# Antibody variants against a STAS domain-containing protein

The target was a STAS domain-containing protein: MKIEKTLEGKTLTVKLDGRLDTNTTPKVEEELKEILPGVEDLVLDFGDLKYISSAGLRLILSTQKTMNQQGSLVIRNVNDMVMEIFETTGFDDVLTIE

Starting Fv, with heavy (HC) and light (LC) chains each numbered sequentially: VH: EVQLLESGGGLVQPGGSLRLSCAASGFTFSSFNMSWVRQAPGKGLEWVSSIRVKDGSTYYADSVKGRFTISRDNSKNTLYLQMNSLRAEDTAVYYCARINWNIFDEENAESVWGQGTTVTVSS VL: QAVLTQPASLSASPGASASLTCTLRSGLYVRDPLIYWYQQKPGSPPQYLLRYFDDSAKQQGSGVPSRFSGSKDASANAGILLISGLQSEDEADYYCMILHRILIVFGGGTKLTVL

Predicted complex (target, then binder):
């Protein structure tokens, strides 16, 4: 899992490359926890994300709850496989996906 | 206690119309997607239609598109199915269902079904 | 090209185990959906049993005995409902269900007979 962060003003873009699963989620959670204070607009770029498990979905939901308190969260570049997971789990009802 | 109660079923001739209602209680109706599912005599379950909270979008099985309309009135905690141009193959028990698609909402994970209302389309 | 395929019937003895399958069509992958399972007895509406995505995202209905469990078999591309310690009251129709592109899709159902 590679994590690329780009901060521009109060907009943070985080690009995830790899798989968001039980093994990788703890590190992503730790890095988000360190950088999210003060962020008003969070963009999660899924352009290179191959897969997401329930552990990954739990992290995304907790991140959405955080951003509800301080701004907005948008998920971008979701591929067909991850989008199908969102749609079959109802996660697209909870998230803003562009 | 979470409950769904369907009504409005009956005997109708082909080409006729019928409006089903589903009264909801015991939960925050406006927070949940709602669905209609039917079962023809001796047959399996067939999804008919859903309405989503997110944007009010409505979805239909191909077999009913253009003939059936799902709607809801959140002030009355009521789900509706307007059925037009009814055919013999629409004969079934119609169930109102709350199916929670949020995999992390364990508290409301259980699907809730009504007892069903019977629609018979016969000349 | 049914989205979900279930065997029409299955028989098993009291006390044995029954493994009910819900097979996704070619081009769909069982790891992707949240799979719902329902029990239906004659003259009654379906009853929710459980749902299963993976071991960290699963839920069993209140009042559903622990001898009912869900899983996925990736090699068979199938959701599995396992019923252990079969009892005569487990004789029923069983349906699997998924969301597919935001649409609800049911399997054809399996009639379980306990002999």
């Amino acid at each position: 899992m590679k994590i690329e962060k780009t901060l521009e003003g109060k907009t943070l873009t985080v690009k995830l490359d790899g798989r968001l699963d039980t093994n990788t989620t703890p590190k992503v959670e730790e890095e988000l926890k360190e950088i999210l204070p003060g962020v008003e607009d969070l963009v999660l770029d899924f352009g290179d994300l191959k897969y997401i498990s329930s552990a990954g979905l739990r992290l995304i939901l907790s991140t959405q709850k955080t951003m509800n308190q301080q701004g907005s969260l948008v998920i971008r570049n979701v591929n067909d496989m991850v989008m199908e997971i969102f749609e079959t789990t109802g996660f697209d009802d909870v998230l803003t996906i562009e | 206690e979470v409950q769904l109660l369907e009504s409005g079923g009956g005997l109708v001739q082909p080409g006729g119309s019928l409006r089903l209602s589903c009264a909801a209680s015991g939960f925050t109706f406006s927070s949940f997607n709602m669905s209609w599912v039917r079962q023809a005599p001796g047959k399996g379950l067939e999804w008919v239609s859903s309405i989503r909270v997110k944007d009010g979008s409505t979805y239909y099985a191909d077999s009913v598109k253009g003939r059936f309309t799902i709607s809801r009135d959140n002030s009355k905690n009521t789900l509706y199915l307007q059925m037009n141009s009814l055919r013999a193959e629409d004969t079934a028990v119609y169930y109102c269902a709350r199916i929670n698609w949020n995999i992390f909402d364990e508290e409301n994970a259980e699907s809730v079904w009504g007892q069903g209302t019977t629609v018979t389309v016969s000349s | 090209q049914a989205v979900l395929t279930q065997p029409a019937s299955l028989s098993a003895s009291p006390g044995a185990s029954a493994s009910l399958t819900c097979t996704l069509r070619s081009g769909l992958y069982v790891r992707d959906p949240l799979i719902y399972w329902y029990q239906q007895k004659p003259g009654s509406p379906p009853q929710y049993l459980l749902r299963y995505f993976d071991d960290s995202a699963k839920q069993q209905g209140s009042g559903v005995p622990s001898r009912f469990s869900g899983s996925k078999d990736a090699s068979a591309n199938a959701g599995i409902l396992l019923i252990s310690g079969l009892q005569s009251e487990d004789e029923a129709d069983y349906y699997c269900m998924i969301l597919h592109r935001i649409l609800i899709v049911f399997g054809g159902g399996t009639k379980l007979t306990v002999l």

All structures and outcomes were predicted by computer, and none was measured in a laboratory.

## LC CDR1 and CDR2 against the target helices

The LC D32A candidate was expected to be a much stronger binder than the starting design. The CDR1 aspartate had packed against target I85 and made a backbone hydrogen bond to target T88, but lay near the like-charged target E84. Alanine rested against both E84 and I85, probably relieving the repulsion. New contacts also joined LC Y29 to target M81, LC L34 to target T88, and HC K54 to the backbone of target D93. This candidate became the template for further replacements.

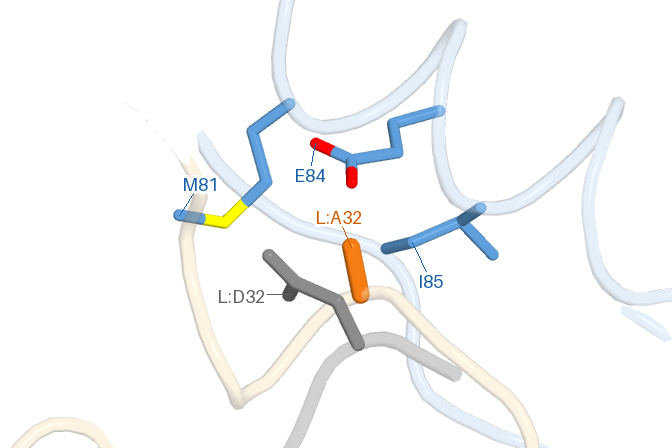
LC D32A is shown with the old side chain in gray, the new one in orange, and target M81, E84 and I85 in blue. These views use one predicted model apiece and draw its polar contacts as dashes; the description keeps to bonds found in a majority of the models.

LC A57D, in CDR2, was expected to give a weaker binder than the template. Alanine had only grazed target S54, whereas aspartate hydrogen-bonded to it and formed a salt bridge with target R58. However, HC K54, HC F104 and LC L34 each lost a contact, which may have outweighed the local gain.

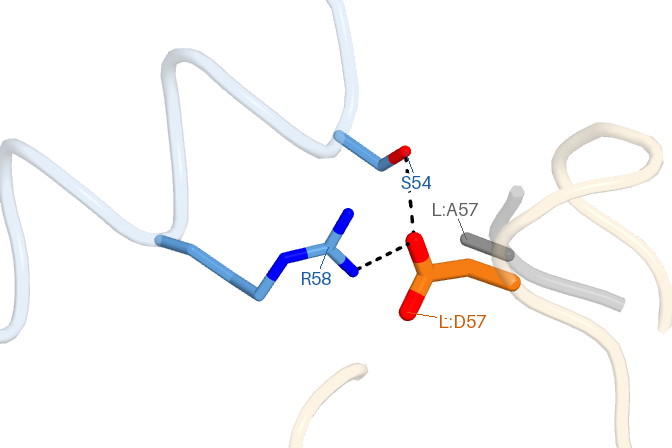
LC A57D is shown with target S54 and R58.

## HC CDR1 and LC CDR2

With HC N33H, expected binding was about the same, and the template was kept. The CDR1 asparagine had no consistent target contact in the template. Histidine hydrogen-bonded to target D93, without evident benefit.

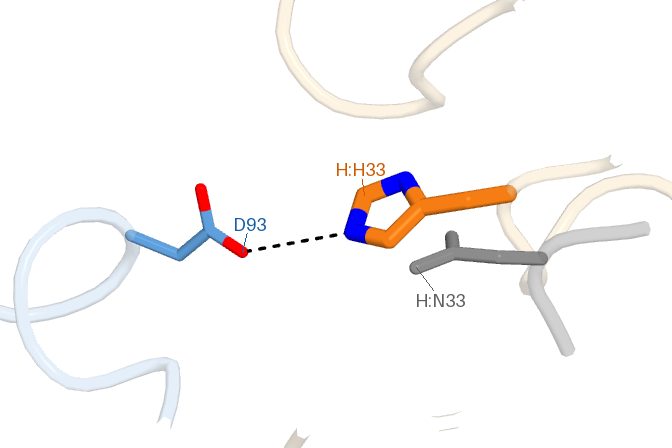
HC N33H is shown beside target D93.

A weaker binder was expected from LC A57V. Valine packed more fully against target S54 than alanine had, and HC E106 gained a salt bridge to target R58, but HC K54 and LC S56 lost hydrogen bonds. Both larger side chains at LC 57 thus cost contacts elsewhere, suggesting limited room, and alanine stayed.

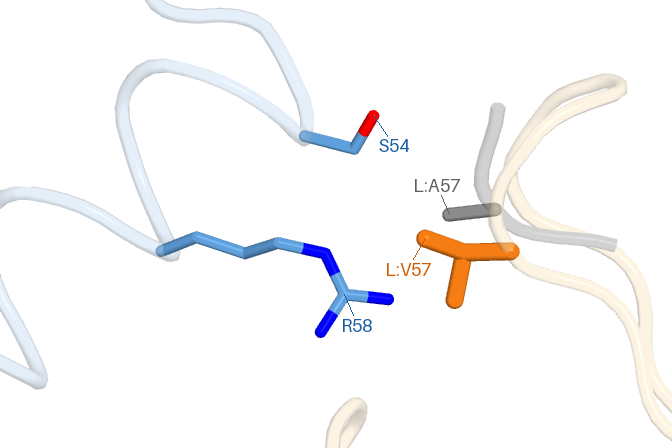
LC A57V is shown with target S54 and R58.

## LC CDR3 and CDR1 along target residues 81 to 92

The LC I102K candidate was expected to be a stronger binder and became the template. The CDR3 isoleucine had brushed target D92, and lysine made similarly faint contact with target E87 and D92. Direct contacts did not explain the gain, although a positive charge plausibly suited these acidic neighbors.

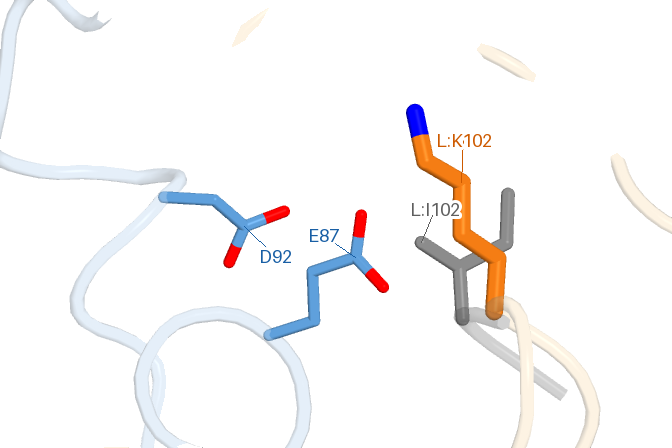
LC I102K is shown with target E87 and D92.

LC L34A was expected to yield a weaker binder and was set aside. The CDR1 leucine had hydrogen-bonded through its backbone to target T88, which alanine scarcely reached. The larger side chain may have helped hold the loop in position.

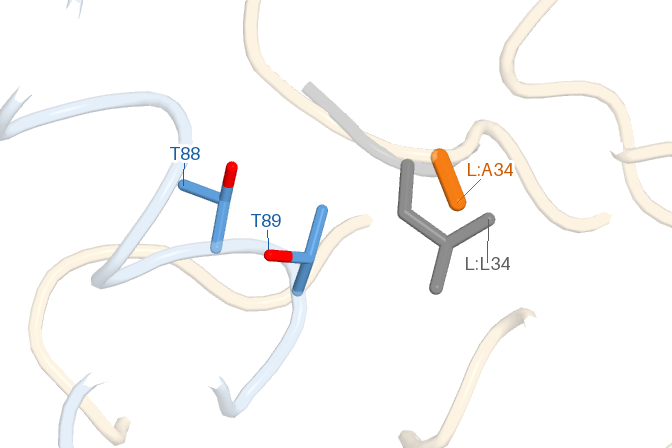
LC L34A is shown with target T88 and T89.

LC Y29R left expected binding essentially unchanged and was not adopted. Arginine lay against target M81 as the CDR1 tyrosine had, perhaps using its hydrocarbon stem in place of the ring.

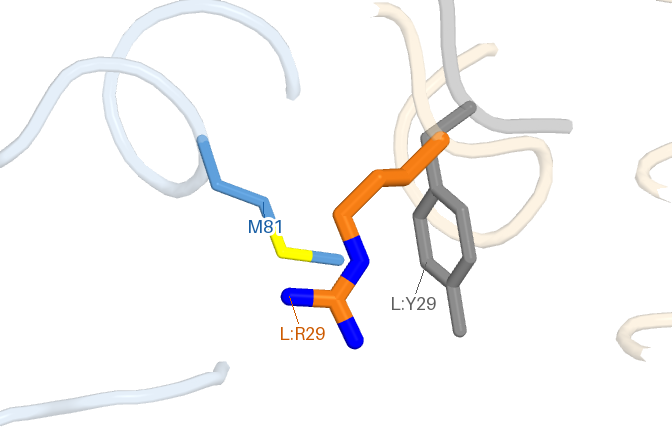
LC Y29R is shown beside target M81.

The LC Y29F candidate was also expected to bind about as well as the template. Phenylalanine preserved the packing against target M81, suggesting that the tyrosine hydroxyl contributed little. Tyrosine was retained.

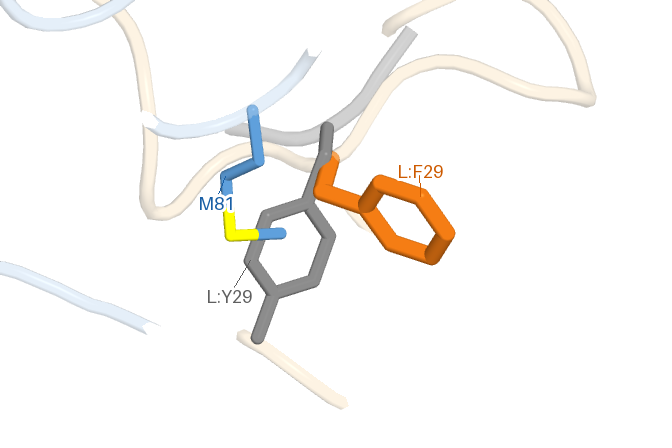
LC Y29F is shown beside target M81.

For LC L34D, the expectation was a weaker binder, and the template stood. Aspartate kept the backbone hydrogen bond to target T88, so that bond alone could not explain leucine's advantage. Placing a charge where a nonpolar side chain had been may have carried a desolvation cost.

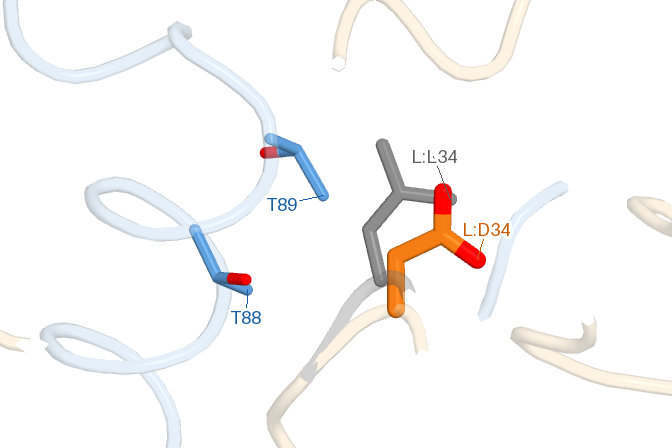
LC L34D is shown with target T88 and T89.

LC L34M made no appreciable difference to expected binding and was not carried forward. Methionine maintained the backbone hydrogen bond to target T88 and, being hydrophobic and close to leucine in size, probably filled the same space.

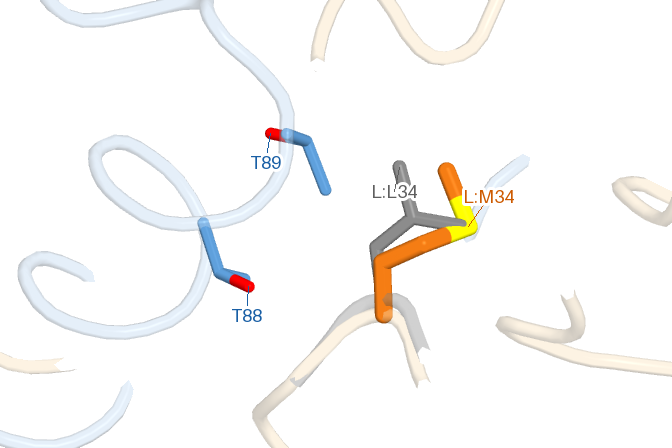
LC L34M is shown with target T88 and T89.

The LC L34F candidate was expected to be a weaker binder, so leucine remained. Phenylalanine lost the backbone hydrogen bond and only skimmed target T88 and T89. Taken together, the replacements here suggested a need for a flexible, medium-sized hydrophobic side chain, which a rigid ring did not meet.

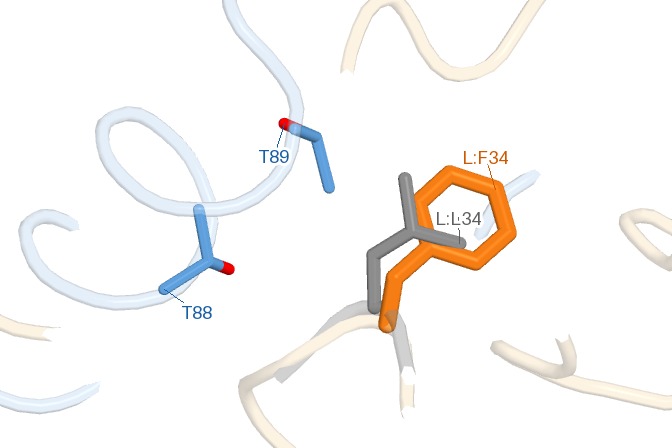
LC L34F is shown with target T88 and T89.

## HC CDR3 around target T89

HC I103N was expected to produce a much weaker binder and was discarded. Isoleucine had packed against target T89 and F91. Asparagine kept both the packing and the backbone-to-backbone hydrogen bond with T89, but lost F91. A polar amide was probably a poor substitute for a hydrocarbon next to that aromatic ring.

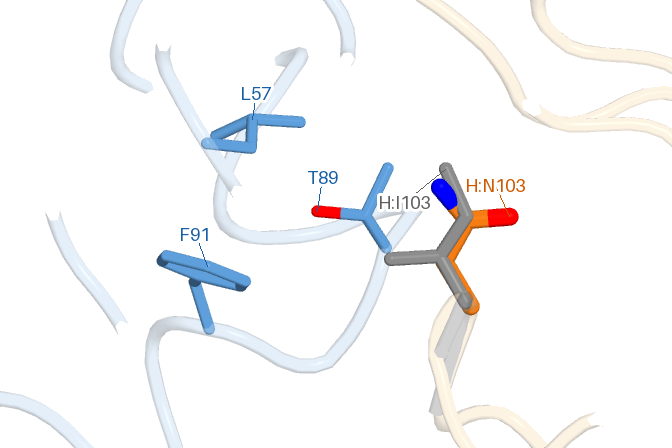
HC I103N is shown with target L57, T89 and F91.

HC W101N was expected to produce a much stronger binder and entered the template. Despite its bulk, tryptophan had made only marginal contact with target T88, T89 and G90. Asparagine hydrogen-bonded to the backbone of target E87, while LC L34, D54 and K102 gained packing against target T88, S54 and E87, respectively. The smaller residue may have let the two surfaces settle closer together.

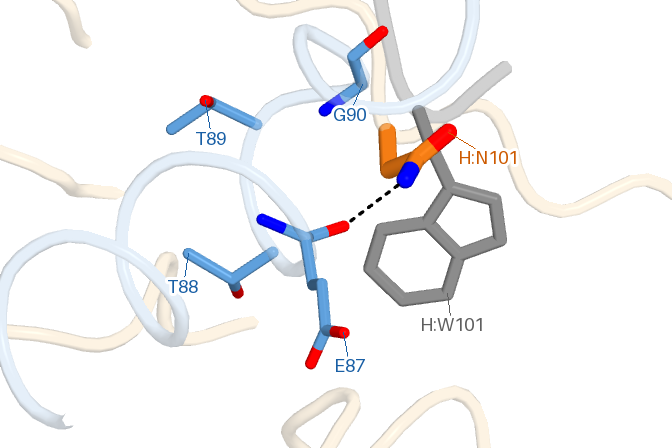
HC W101N is shown with target E87, T88, T89 and G90.

## LC residues facing target E84

With LC R101H, the candidate was expected to be neither a stronger nor a weaker binder, and arginine stayed. This CDR3 residue had only grazed target E84 and E87, and histidine grazed E87 alone, consistent with a peripheral role.

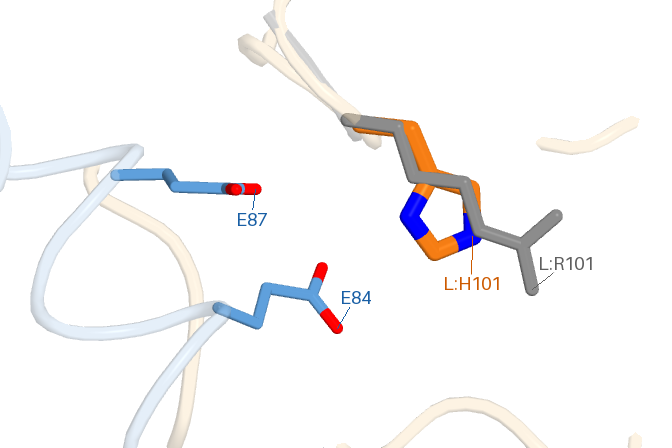
LC R101H is shown with target E84 and E87.

A weaker binder was expected from LC A32K, which was not adopted. Alanine had packed against target E84; lysine formed a salt bridge with it and also reached target M81 and I85. However, LC H100 lost its hydrogen bond to target E84, and LC D54 its packing against target S54. Since alanine outperformed both aspartate and lysine, small size probably mattered more here than complementary charge.

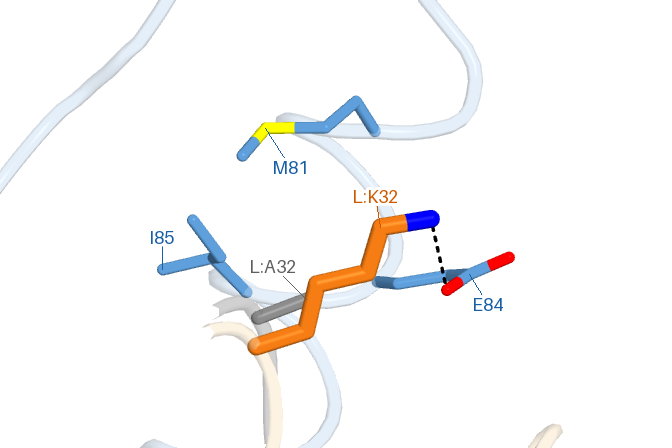
LC A32K is shown with target M81, E84 and I85.

## The interface as a whole

The best candidate, LC D32A + LC I102K + HC W101N, was expected to be a much stronger binder than the starting design, and its interface was predicted with confidence.

Its sequence was: VH: EVQLLESGGGLVQPGGSLRLSCAASGFTFSSFNMSWVRQAPGKGLEWVSSIRVKDGSTYYADSVKGRFTISRDNSKNTLYLQMNSLRAEDTAVYYCARINNNIFDEENAESVWGQGTTVTVSS VL: QAVLTQPASLSASPGASASLTCTLRSGLYVRAPLIYWYQQKPGSPPQYLLRYFDDSAKQQGSGVPSRFSGSKDASANAGILLISGLQSEDEADYYCMILHRKLIVFGGGTKLTVL

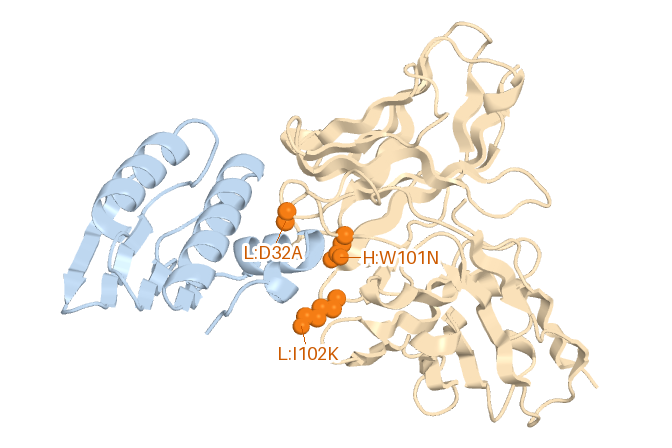
The whole final complex is shown with the target in pale blue, the binder in pale orange, and side chains that differ from the start as orange spheres.

The predictions favored a hydrophobic core, with HC I103 against target T89, HC F104 against target L57, R58, L61 and F91, and LC F53 against target S53, S54, L57, I85 and T89. Of these binder positions only HC 103 was varied, and a polar residue there was very costly. Nearby, a compact hydrogen-bonding residue was preferred at HC 101, and leucine or methionine at LC 34.

Basic side chains met the acidic target D92 and D93 in the final model, where HC R52 formed salt bridges with both and LC K102 with D92. Target M81 accepted tyrosine, phenylalanine or arginine at LC 29. The predictions favored alanine at LC 32 and LC 57, and argued against an acid facing target E84, tryptophan at HC 101, and larger side chains that gained a local salt bridge at the expense of contacts elsewhere.